# Side-chain swaps in an antibody against Hfq

The target is the RNA chaperone Hfq from an Acidobacteriota bacterium: MSDEQDLQNAYLNRLRREGQRVAVWLVSGKRLVGRVKGHDRFTVLLDLGGSEQLIFKHAMAAISPYREREAPSASV

The starting binder is an antibody Fv: VH: DVQLKQSGPGLVQPSQSLSITCTVSGFSLLISGIHWVRQSPGKGLEWLGVITMFGTTVYNAAFISRLTISKDNSKSQVFFKMNSLQANDTGIYYCGRSKEYMEIAYWGQGTSVTVSS VL: DIQMTQTTSSLSASLGDRVTISCRASQDIDDFLNWYQQKPDGTVKLLIYYASYLQSGVPSRFSGSGSGTDYSLTISNLEQEDIATYFCQQTDEFPFTFGGGTKLEIK

Predicted complex (target, then binder):
């Protein structure tokens, strides 16, 4: 299978390689925060910090990098 | 440069369907979702739904019975269709690019829709 | 649905002023709060995302703050081009609801 120009696959691979946390909104309304451990044509494997969850792509509403909010400075 | 250009009819007869095409450039629909939002005098800004990078849709429950969002990744187009329009559906309809916190980072120019009586 | 409340619907200020626009959520939204500017011609742009991050290309006189249920947009050194309506939006849970807007006018 020639998937070298598959932007979606490349995006998910970058998320996995970089190891940063991602936010995943499920179509059920639940939001998960974890790290991408792997993916294939139909699924994404998330590490939730002590457990893993295999999620079908059709059940995902969105997947994006997740940033921790920086603590407010003592400017008050 | 990221752009979202909207086309579609501005004047719609009651009970007819509204169709808007959002054509995107500067990014791929394979890695970004597209939100739809409308603005009306009676309800202000309302989030209507999103189509994901995977082609899955999530709709606002208030519109789910008459709203269909679809896309063609190869044409960089997202299609918005809403049925059974009434006068209170008059407003401005926007598409927008979803980014990492589901914020609408870039907005289309808007499609002004009038449902004539 | 999460209710987003902007208690001030209209605000009048002078050029050079510092103004603050408030937004309250009906439940904790974990900083998933965005601010948008809509100009009189209907064009909309993102100003602030994830409560306090400045969108690229937005002047640094705009800033966001808050947490939990209470959030604010601050505009320092108000300029003529800041005449607009400002909306908050939560993206913590579907549907992603907006506040009612705050129209900013220059005295």
């Amino acid at each position: 299978m020639s998937d070298e120009q598959d932007l979606q696959n490349a995006y998910l691979n970058r998320l996995r390689r970089e190891g940063q946390r991602v936010a995943v909104w499920l179509v059920s309304g639940k939001r998960l925060v974890g790290r991408v451990k792997g993916h294939d044509r139909f699924t994404v494997l998330l590490d939730l910090g002590g457990s893993e969850q295999l999620i079908f792509k059709h059940a995902m509403a969105a997947i994006s990098p997740y940033r921790e909010r920086e603590a407010p400075s003592a400017s008050v | 440069d990221v752009q979202l250009k909207q086309s579609g009819p501005g004047l719609v007869q009651p009970s007819q369907s509204l169709s808007i095409t959002c054509t995107v450039s500067g990014f791929s629909l394979l890695i970004s979702g597209i939100h739809w939002v409308r603005q009306s005098p009676g309800k202000g800004l309302e989030w209507l739904g999103v189509i994901t990078m995977f082609g899955t849709t999530v709709y606002n429950a208030a519109f789910i019975s008459r709203l269909t969002i679809s896309k063609d990744n190869s044409k960089s187009q997202v299609f918005f269709k809403m049925n059974s329009l009434q006068a209170n559906d008059t407003g401005i309809y926007y598409c927008g690019r979803s980014k990492e916190y589901m914020e609408i980072a870039y907005w289309g120019q808007g499609t002004s829709v009038t449902v004539s009586s | 649905d999460i209710q987003m409340t902007q208690t001030t619907s209209s605000l009048s200020a002078s050029l050079g002023d510092r103004v603050t626009i408030s937004c309250r959520a009906s439940q904790d939204i974990d900083d998933f709060l965005n601010w948008y500017q809509q100009k009189p011609d209907g064009t909309v742009k993102l100003l602030i995302y994830y409560a306090s991050y400045l969108q690229s290309g937005v002047p640094s006189r705009f800033s966001g703050s808050g947490s939990g249920t209470d959030y604010s947009l601050t505009i320092s050194n108000l300029e003529q081009e800041d005449i607009a309506t400002y909306f908050c939006q939560q993206t913590d849970e579907f549907p992603f609801t907006f506040g009612g807007g705050t129209k900013l006018e220059i005295k």

Binder residues are marked HC (heavy chain) or LC (light chain), and unmarked residues are the target's. Numbering runs sequentially along each chain. Every structure and binding outcome here is computed, not measured.

The site includes a helix bearing Leu7, Gln8 and Tyr11, a stretch from Lys57 to Ser64, strand residues Trp25 and Arg31, and a charged loop from Tyr66 to Arg69. Each trial modifies the best design so far and is compared with it.

## Trial 1: HC Tyr101Glu

What is the expected effect of HC Tyr101Glu on binding? Probably little or none, so the starting design stays.

In CDR-H3, the tyrosine hydrogen-bonds to the Arg67 backbone, whereas glutamate forms a salt bridge with Arg69. LC Asp92 gains a hydrogen bond to Arg31, and LC Tyr49 loses one to Arg67. These polar exchanges appear to cancel.

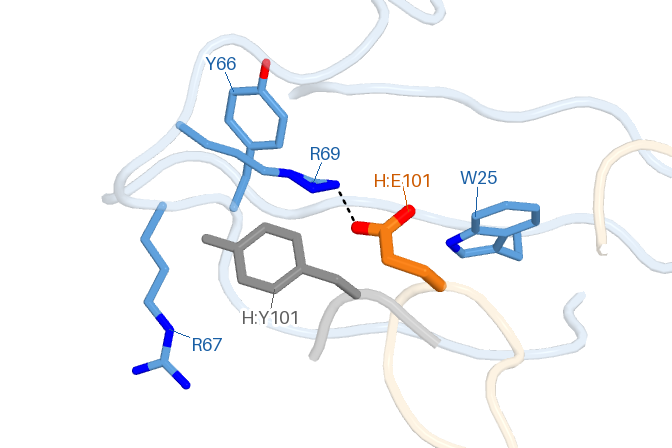
HC Tyr101Glu with Trp25, Tyr66, Arg67 and Arg69, showing the old side chain in gray, the new in orange and target residues in blue. Here and below, any dashes link polar atoms that lie close in one sampled model; the text follows the consensus of the predictions, so the two can differ.

## Trial 2: LC Tyr49Phe

Is LC Tyr49Phe bad news for binding? No, the prediction is about neutral, and the swap is not kept.

Removing this framework residue's hydroxyl ends its hydrogen bond to Arg67, but the ring rests against that arginine. The hydroxyl seems dispensable.

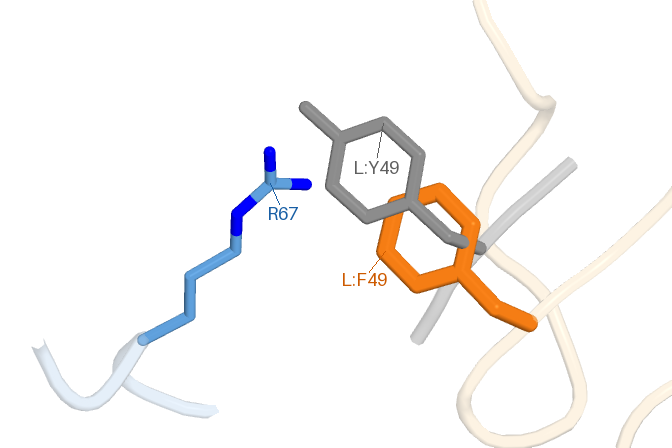
LC Tyr49Phe beside Arg67.

## Trial 3: HC Glu100Asp

Does binding survive HC Glu100Asp intact? Yes, and it is predicted to improve greatly. This becomes the best design so far.

The shorter CDR-H3 acid gives up a salt bridge with Arg67 and sits against Ser64. HC Tyr101 now contacts Tyr66, while LC Tyr50 hydrogen-bonds to Tyr66 and touches Glu68. Shortening the side chain may let its neighbors fit the target loop more closely, outweighing the lost ion pair.

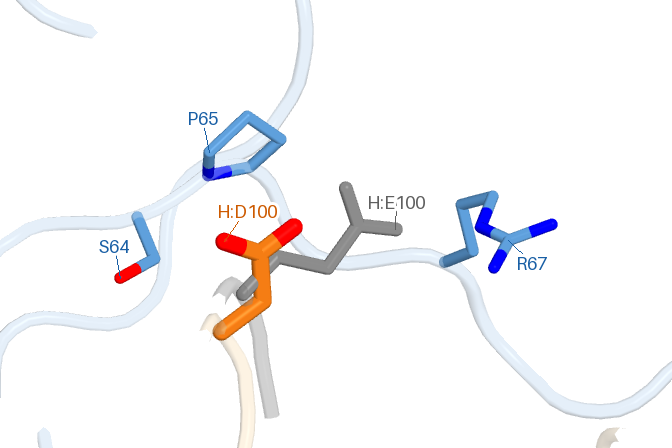
HC Glu100Asp with Ser64, Pro65 and Arg67.

## Trial 4: HC Phe54Met + LC Tyr50Asp

Up, down or flat: where does HC Phe54Met + LC Tyr50Asp send binding? Far down in the prediction, so both swaps are dropped.

In CDR-H2, HC Phe54 nestles among Gln8, Lys57, Met60 and Ile63, but methionine reaches only Gln8. In CDR-L2, aspartate trades the tyrosine's contacts with Tyr66 and Glu68 for salt bridges to Arg67 and Arg69. The binder shifts, losing hydrogen bonds to Gln8. The new charge pairs apparently cannot replace the rings, though neither swap can be blamed alone.

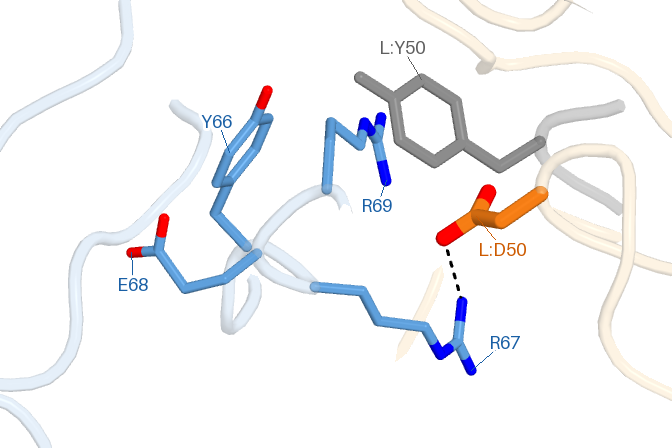
LC Tyr50Asp with Tyr66, Arg67, Glu68 and Arg69.

## Trial 5: LC Tyr49Trp + LC Tyr50Phe

Does LC Tyr49Trp + LC Tyr50Phe hurt or help? Neither: modelled binding is about the same, and the pair is set aside.

Tryptophan lies against Arg67, which LC Tyr49 now only grazes. Phenylalanine keeps the contact with Arg69 but loses Tyr66 and Glu68, while LC Asp30 gains a salt bridge to Arg69. Both positions stay aromatic, which may explain the tolerance.

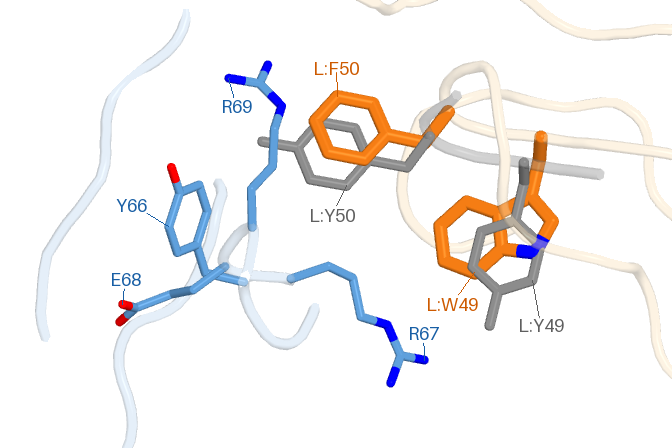
LC Tyr49Trp + LC Tyr50Phe with Tyr66, Arg67, Glu68 and Arg69.

## Trial 6: HC Asp100Asn + LC Asp31Met

What binding outcome is expected from HC Asp100Asn + LC Asp31Met? Probably weaker binding, and neither swap is kept.

Asparagine stays against Ser64, adding a backbone hydrogen bond to it and a contact with Pro65. In CDR-L1, methionine loses the aspartate's salt bridge to Arg69 and finds no stable partner. LC Ala51, LC Ser52 and LC Gly66 also release Arg69. That loss is a plausible cause, but both swaps remove a negative charge and either could matter.

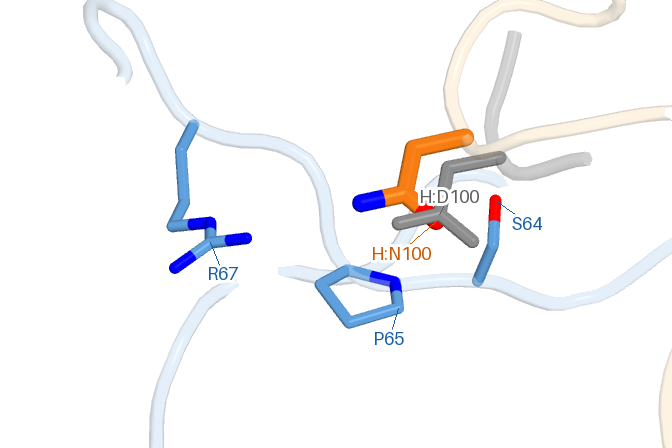
HC Asp100Asn with Ser64, Pro65 and Arg67.

## Trial 7: HC Asp100Leu

Does HC Asp100Leu spell trouble for binding? Yes, predicted binding suffers badly, so aspartate stays.

Leucine touches Pro65 and bonds to Ser64 through its backbone, but the light chain loses contacts with Glu68 and Arg69. Since glutamate also fares much worse than aspartate, this position seems to need a side chain that is both short and polar, perhaps specifically acidic.

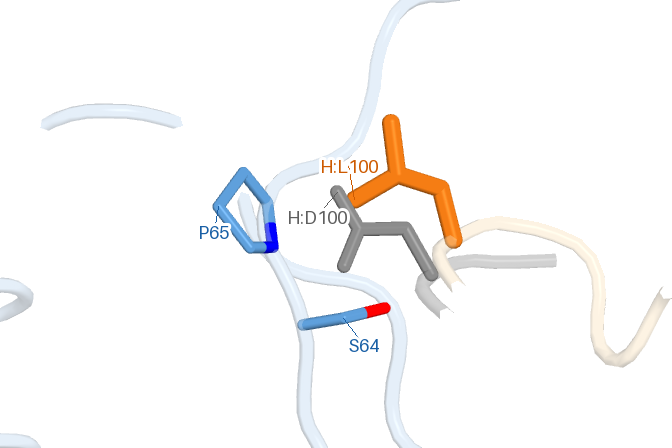
HC Asp100Leu with Ser64 and Pro65.

## Trial 8: HC Leu30Phe + LC Phe96Ser

Does binding come through HC Leu30Phe + LC Phe96Ser intact? No, it is predicted to weaken sharply, and the pair is discarded.

In CDR-H1, phenylalanine retains most of the leucine's helix contacts, including Glu4, Leu7 and the backbone hydrogen bond to Gln8. In CDR-L3, serine loses the ring's contact with Trp25. Removing that aromatic pairing may be costly, though added bulk by the helix could also contribute.

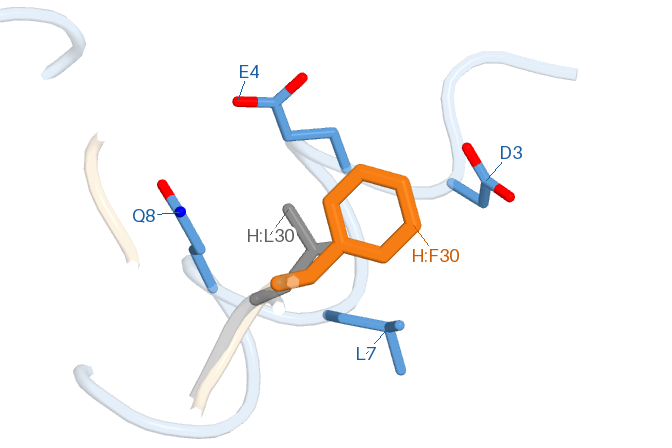
HC Leu30Phe with Glu4, Leu7 and Gln8.

## Trial 9: HC Met53Leu + LC Phe96Leu

Is binding up, down or flat with HC Met53Leu + LC Phe96Leu? Computed binding is far down, so neither swap carries forward.

In CDR-H2, leucine keeps the methionine's Tyr11 contact and backbone hydrogen bond to Gln8, but no longer lies against Gln8. LC Leu96 has no lasting hold on Trp25, and HC Tyr101 loses Tyr66 and Arg67. Both replacements of LC Phe96 accompany large losses, suggesting that its ring matters, although neither is tested alone.

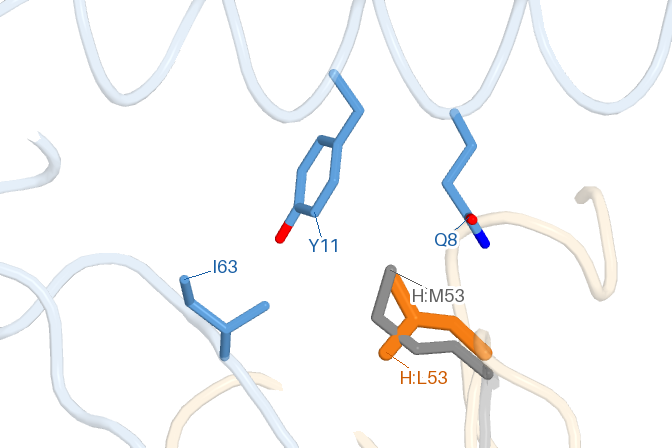
HC Met53Leu with Gln8, Tyr11 and Ile63.

## Trial 10: HC Phe54Ser

Does HC Phe54Ser help or hurt binding? It hurts greatly in the prediction and is not kept.

Serine only brushes Gln8, giving up the ring's contacts with Lys57, Met60 and Ile63. Nearby hydrogen bonds to Gln8 and His58 disappear too. This single swap suggests that a large ring anchors the heavy chain here, consistent with methionine's poor reach in trial 4.

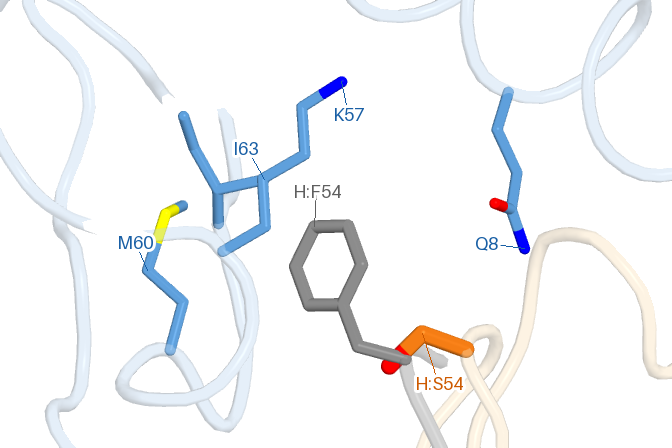
HC Phe54Ser with Gln8, Lys57, Met60 and Ile63.

## Trial 11: LC Tyr49Arg

What should LC Tyr49Arg do to binding? Probably diminish it greatly, so tyrosine stays.

The tyrosine scarcely meets Arg67, and arginine makes no consistent target contact, so direct contacts explain little. Elsewhere, HC Phe54 loses Ile63 and HC Tyr101 loses Tyr66. With phenylalanine and tryptophan tolerated, a ring here may support neighboring loops, or a positive charge may be unwelcome at this spot.

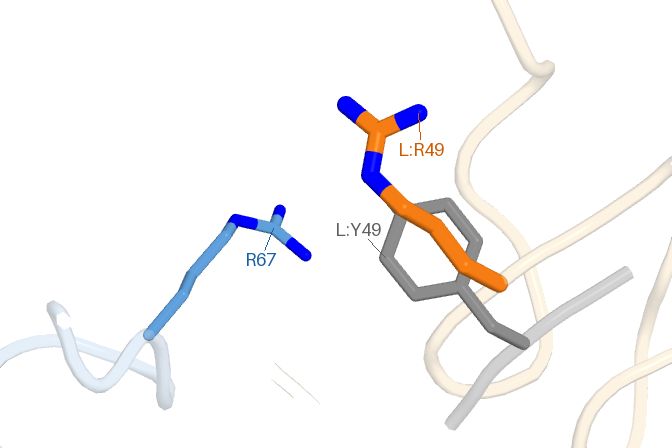
LC Tyr49Arg beside Arg67.

## Trial 12: HC Thr56Ser + LC Tyr53Arg

Is HC Thr56Ser + LC Tyr53Arg bad news for binding? No, predicted binding rises, and both swaps join the best design so far.

In CDR-H2, serine keeps the threonine's hydrogen bond to the His58 backbone but loses Val27. In CDR-L2, arginine preserves the tyrosine's bond to the Arg67 backbone, adds one to the Glu68 backbone, and rests on Arg67 instead of Arg69. Its long reach to backbone oxygens may offset the nearby like charge, but the credit cannot be divided between the swaps.

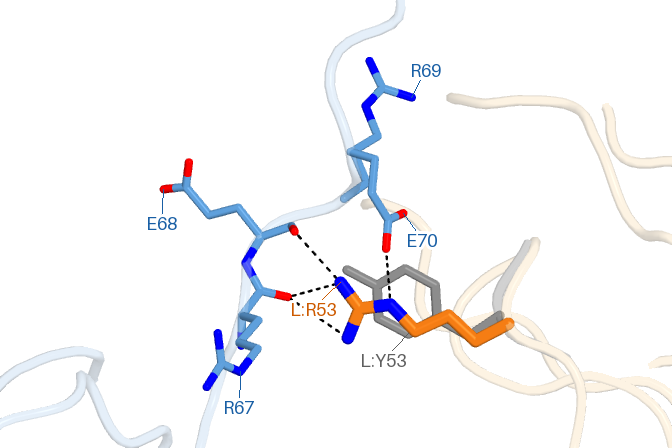
LC Tyr53Arg with Arg67, Glu68, Arg69 and Glu70.

## Trial 13: HC Leu30Ala + HC Thr52Ser

Does binding hold up under HC Leu30Ala + HC Thr52Ser? Yes, and modelled binding improves, making this the best design so far.

Alanine gives up Leu7 but keeps Glu4 and the backbone hydrogen bond to Gln8. In CDR-H2, serine retains the threonine's Ala61 contact and adds a hydrogen bond to the Met60 backbone. HC Ser56 also switches its bond from His58 to Met60. Together, the smaller side chains may permit a closer fit.

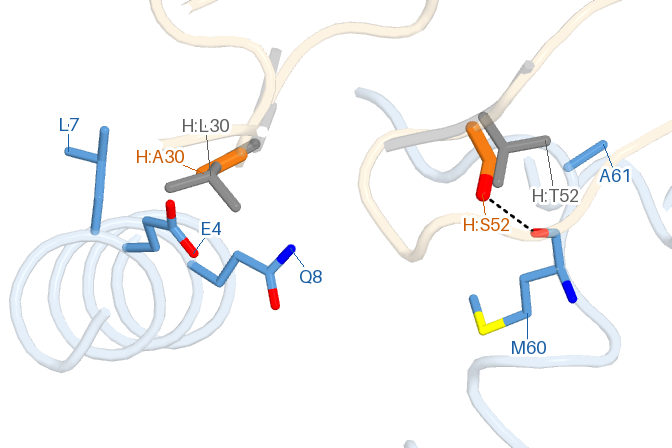
HC Leu30Ala + HC Thr52Ser with Glu4, Leu7, Gln8, Met60 and Ala61.

## Trial 14: LC Phe32Asn + LC Thr91Glu

Up, down or flat for LC Phe32Asn + LC Thr91Glu? Down, by prediction, so both are dropped.

In CDR-L1, the phenylalanine touches Trp25, Arg31 and Tyr66, whereas asparagine just skims Arg31. In CDR-L3, glutamate replaces a marginally engaged threonine and forms a salt bridge with Arg67. HC Asp100 loses Ser64, and HC Tyr101 changes partners. The ion pair seems not to repay the lost packing, though the swaps' effects are not separated.

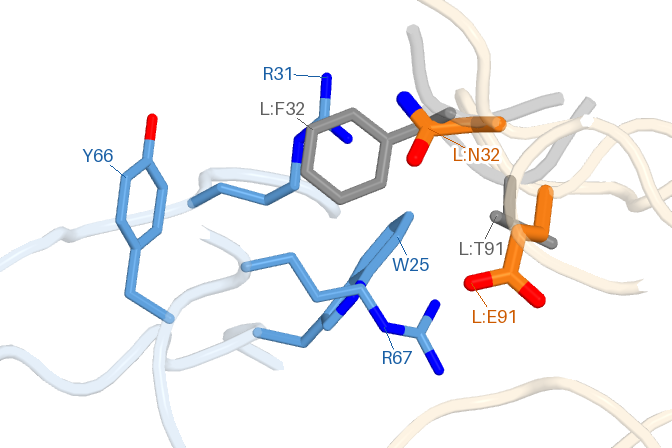
LC Phe32Asn + LC Thr91Glu with Trp25, Arg31, Tyr66 and Arg67.

## Trial 15: LC Asp30Phe

Does LC Asp30Phe hurt or help binding? Neither, as far as the prediction shows, and aspartate stays.

This CDR-L1 residue loses its salt bridge to Arg31, and the ring finds no regular partner. The bridge may be expendable because LC Asp92 also pairs with Arg31.

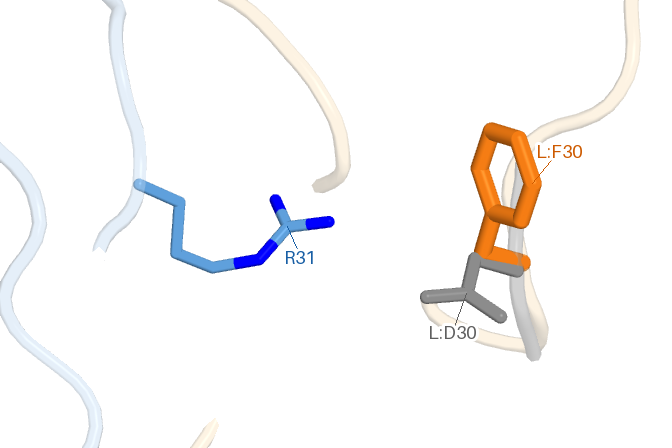
LC Asp30Phe beside Arg31.

## The best design overall

The design from trial 13 carries HC Leu30Ala + HC Thr52Ser + HC Thr56Ser + HC Glu100Asp + LC Tyr53Arg. It is predicted to bind far better than the start, with a confidently modelled interface.

Its sequence is: VH: DVQLKQSGPGLVQPSQSLSITCTVSGFSLAISGIHWVRQSPGKGLEWLGVISMFGSTVYNAAFISRLTISKDNSKSQVFFKMNSLQANDTGIYYCGRSKDYMEIAYWGQGTSVTVSS VL: DIQMTQTTSSLSASLGDRVTISCRASQDIDDFLNWYQQKPDGTVKLLIYYASRLQSGVPSRFSGSGSGTDYSLTISNLEQEDIATYFCQQTDEFPFTFGGGTKLEIK

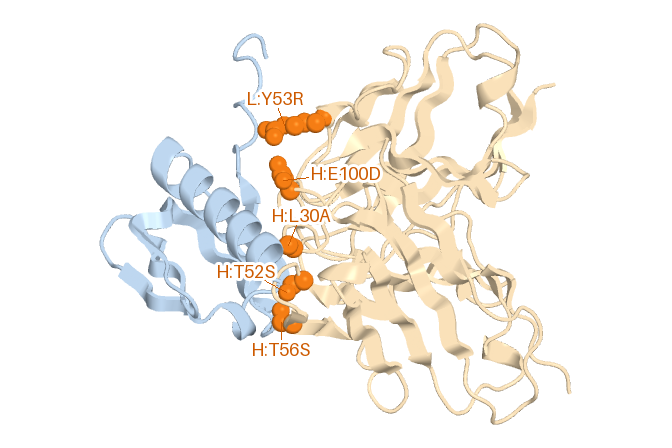
The final complex, with the target in pale blue, the binder in pale orange and side chains that differ from the start as orange spheres.

## What this target wants

Single swaps give the clearest guidance. The predictions favor a large ring at HC 54 among Gln8, Lys57, Met60 and Ile63, a short aspartate at HC 100 beside Ser64, and an aromatic residue at LC 49.

With less certainty, paired swaps favor rings at LC 32 and LC 96 against Trp25, a ring at LC 50 along the charged loop, and an acid at LC 31 for Arg69. They also support alanine at HC 30, methionine at HC 53 against the helix, and serines at HC 52 and HC 56 and arginine at LC 53 for bonding to the target's backbone.

The predictions argue against shrinking the anchoring rings, placing a longer or greasy side chain at HC 100, and putting arginine at LC 49. Although the site is rich in arginines, they give little reason to add salt bridges at the expense of close packing.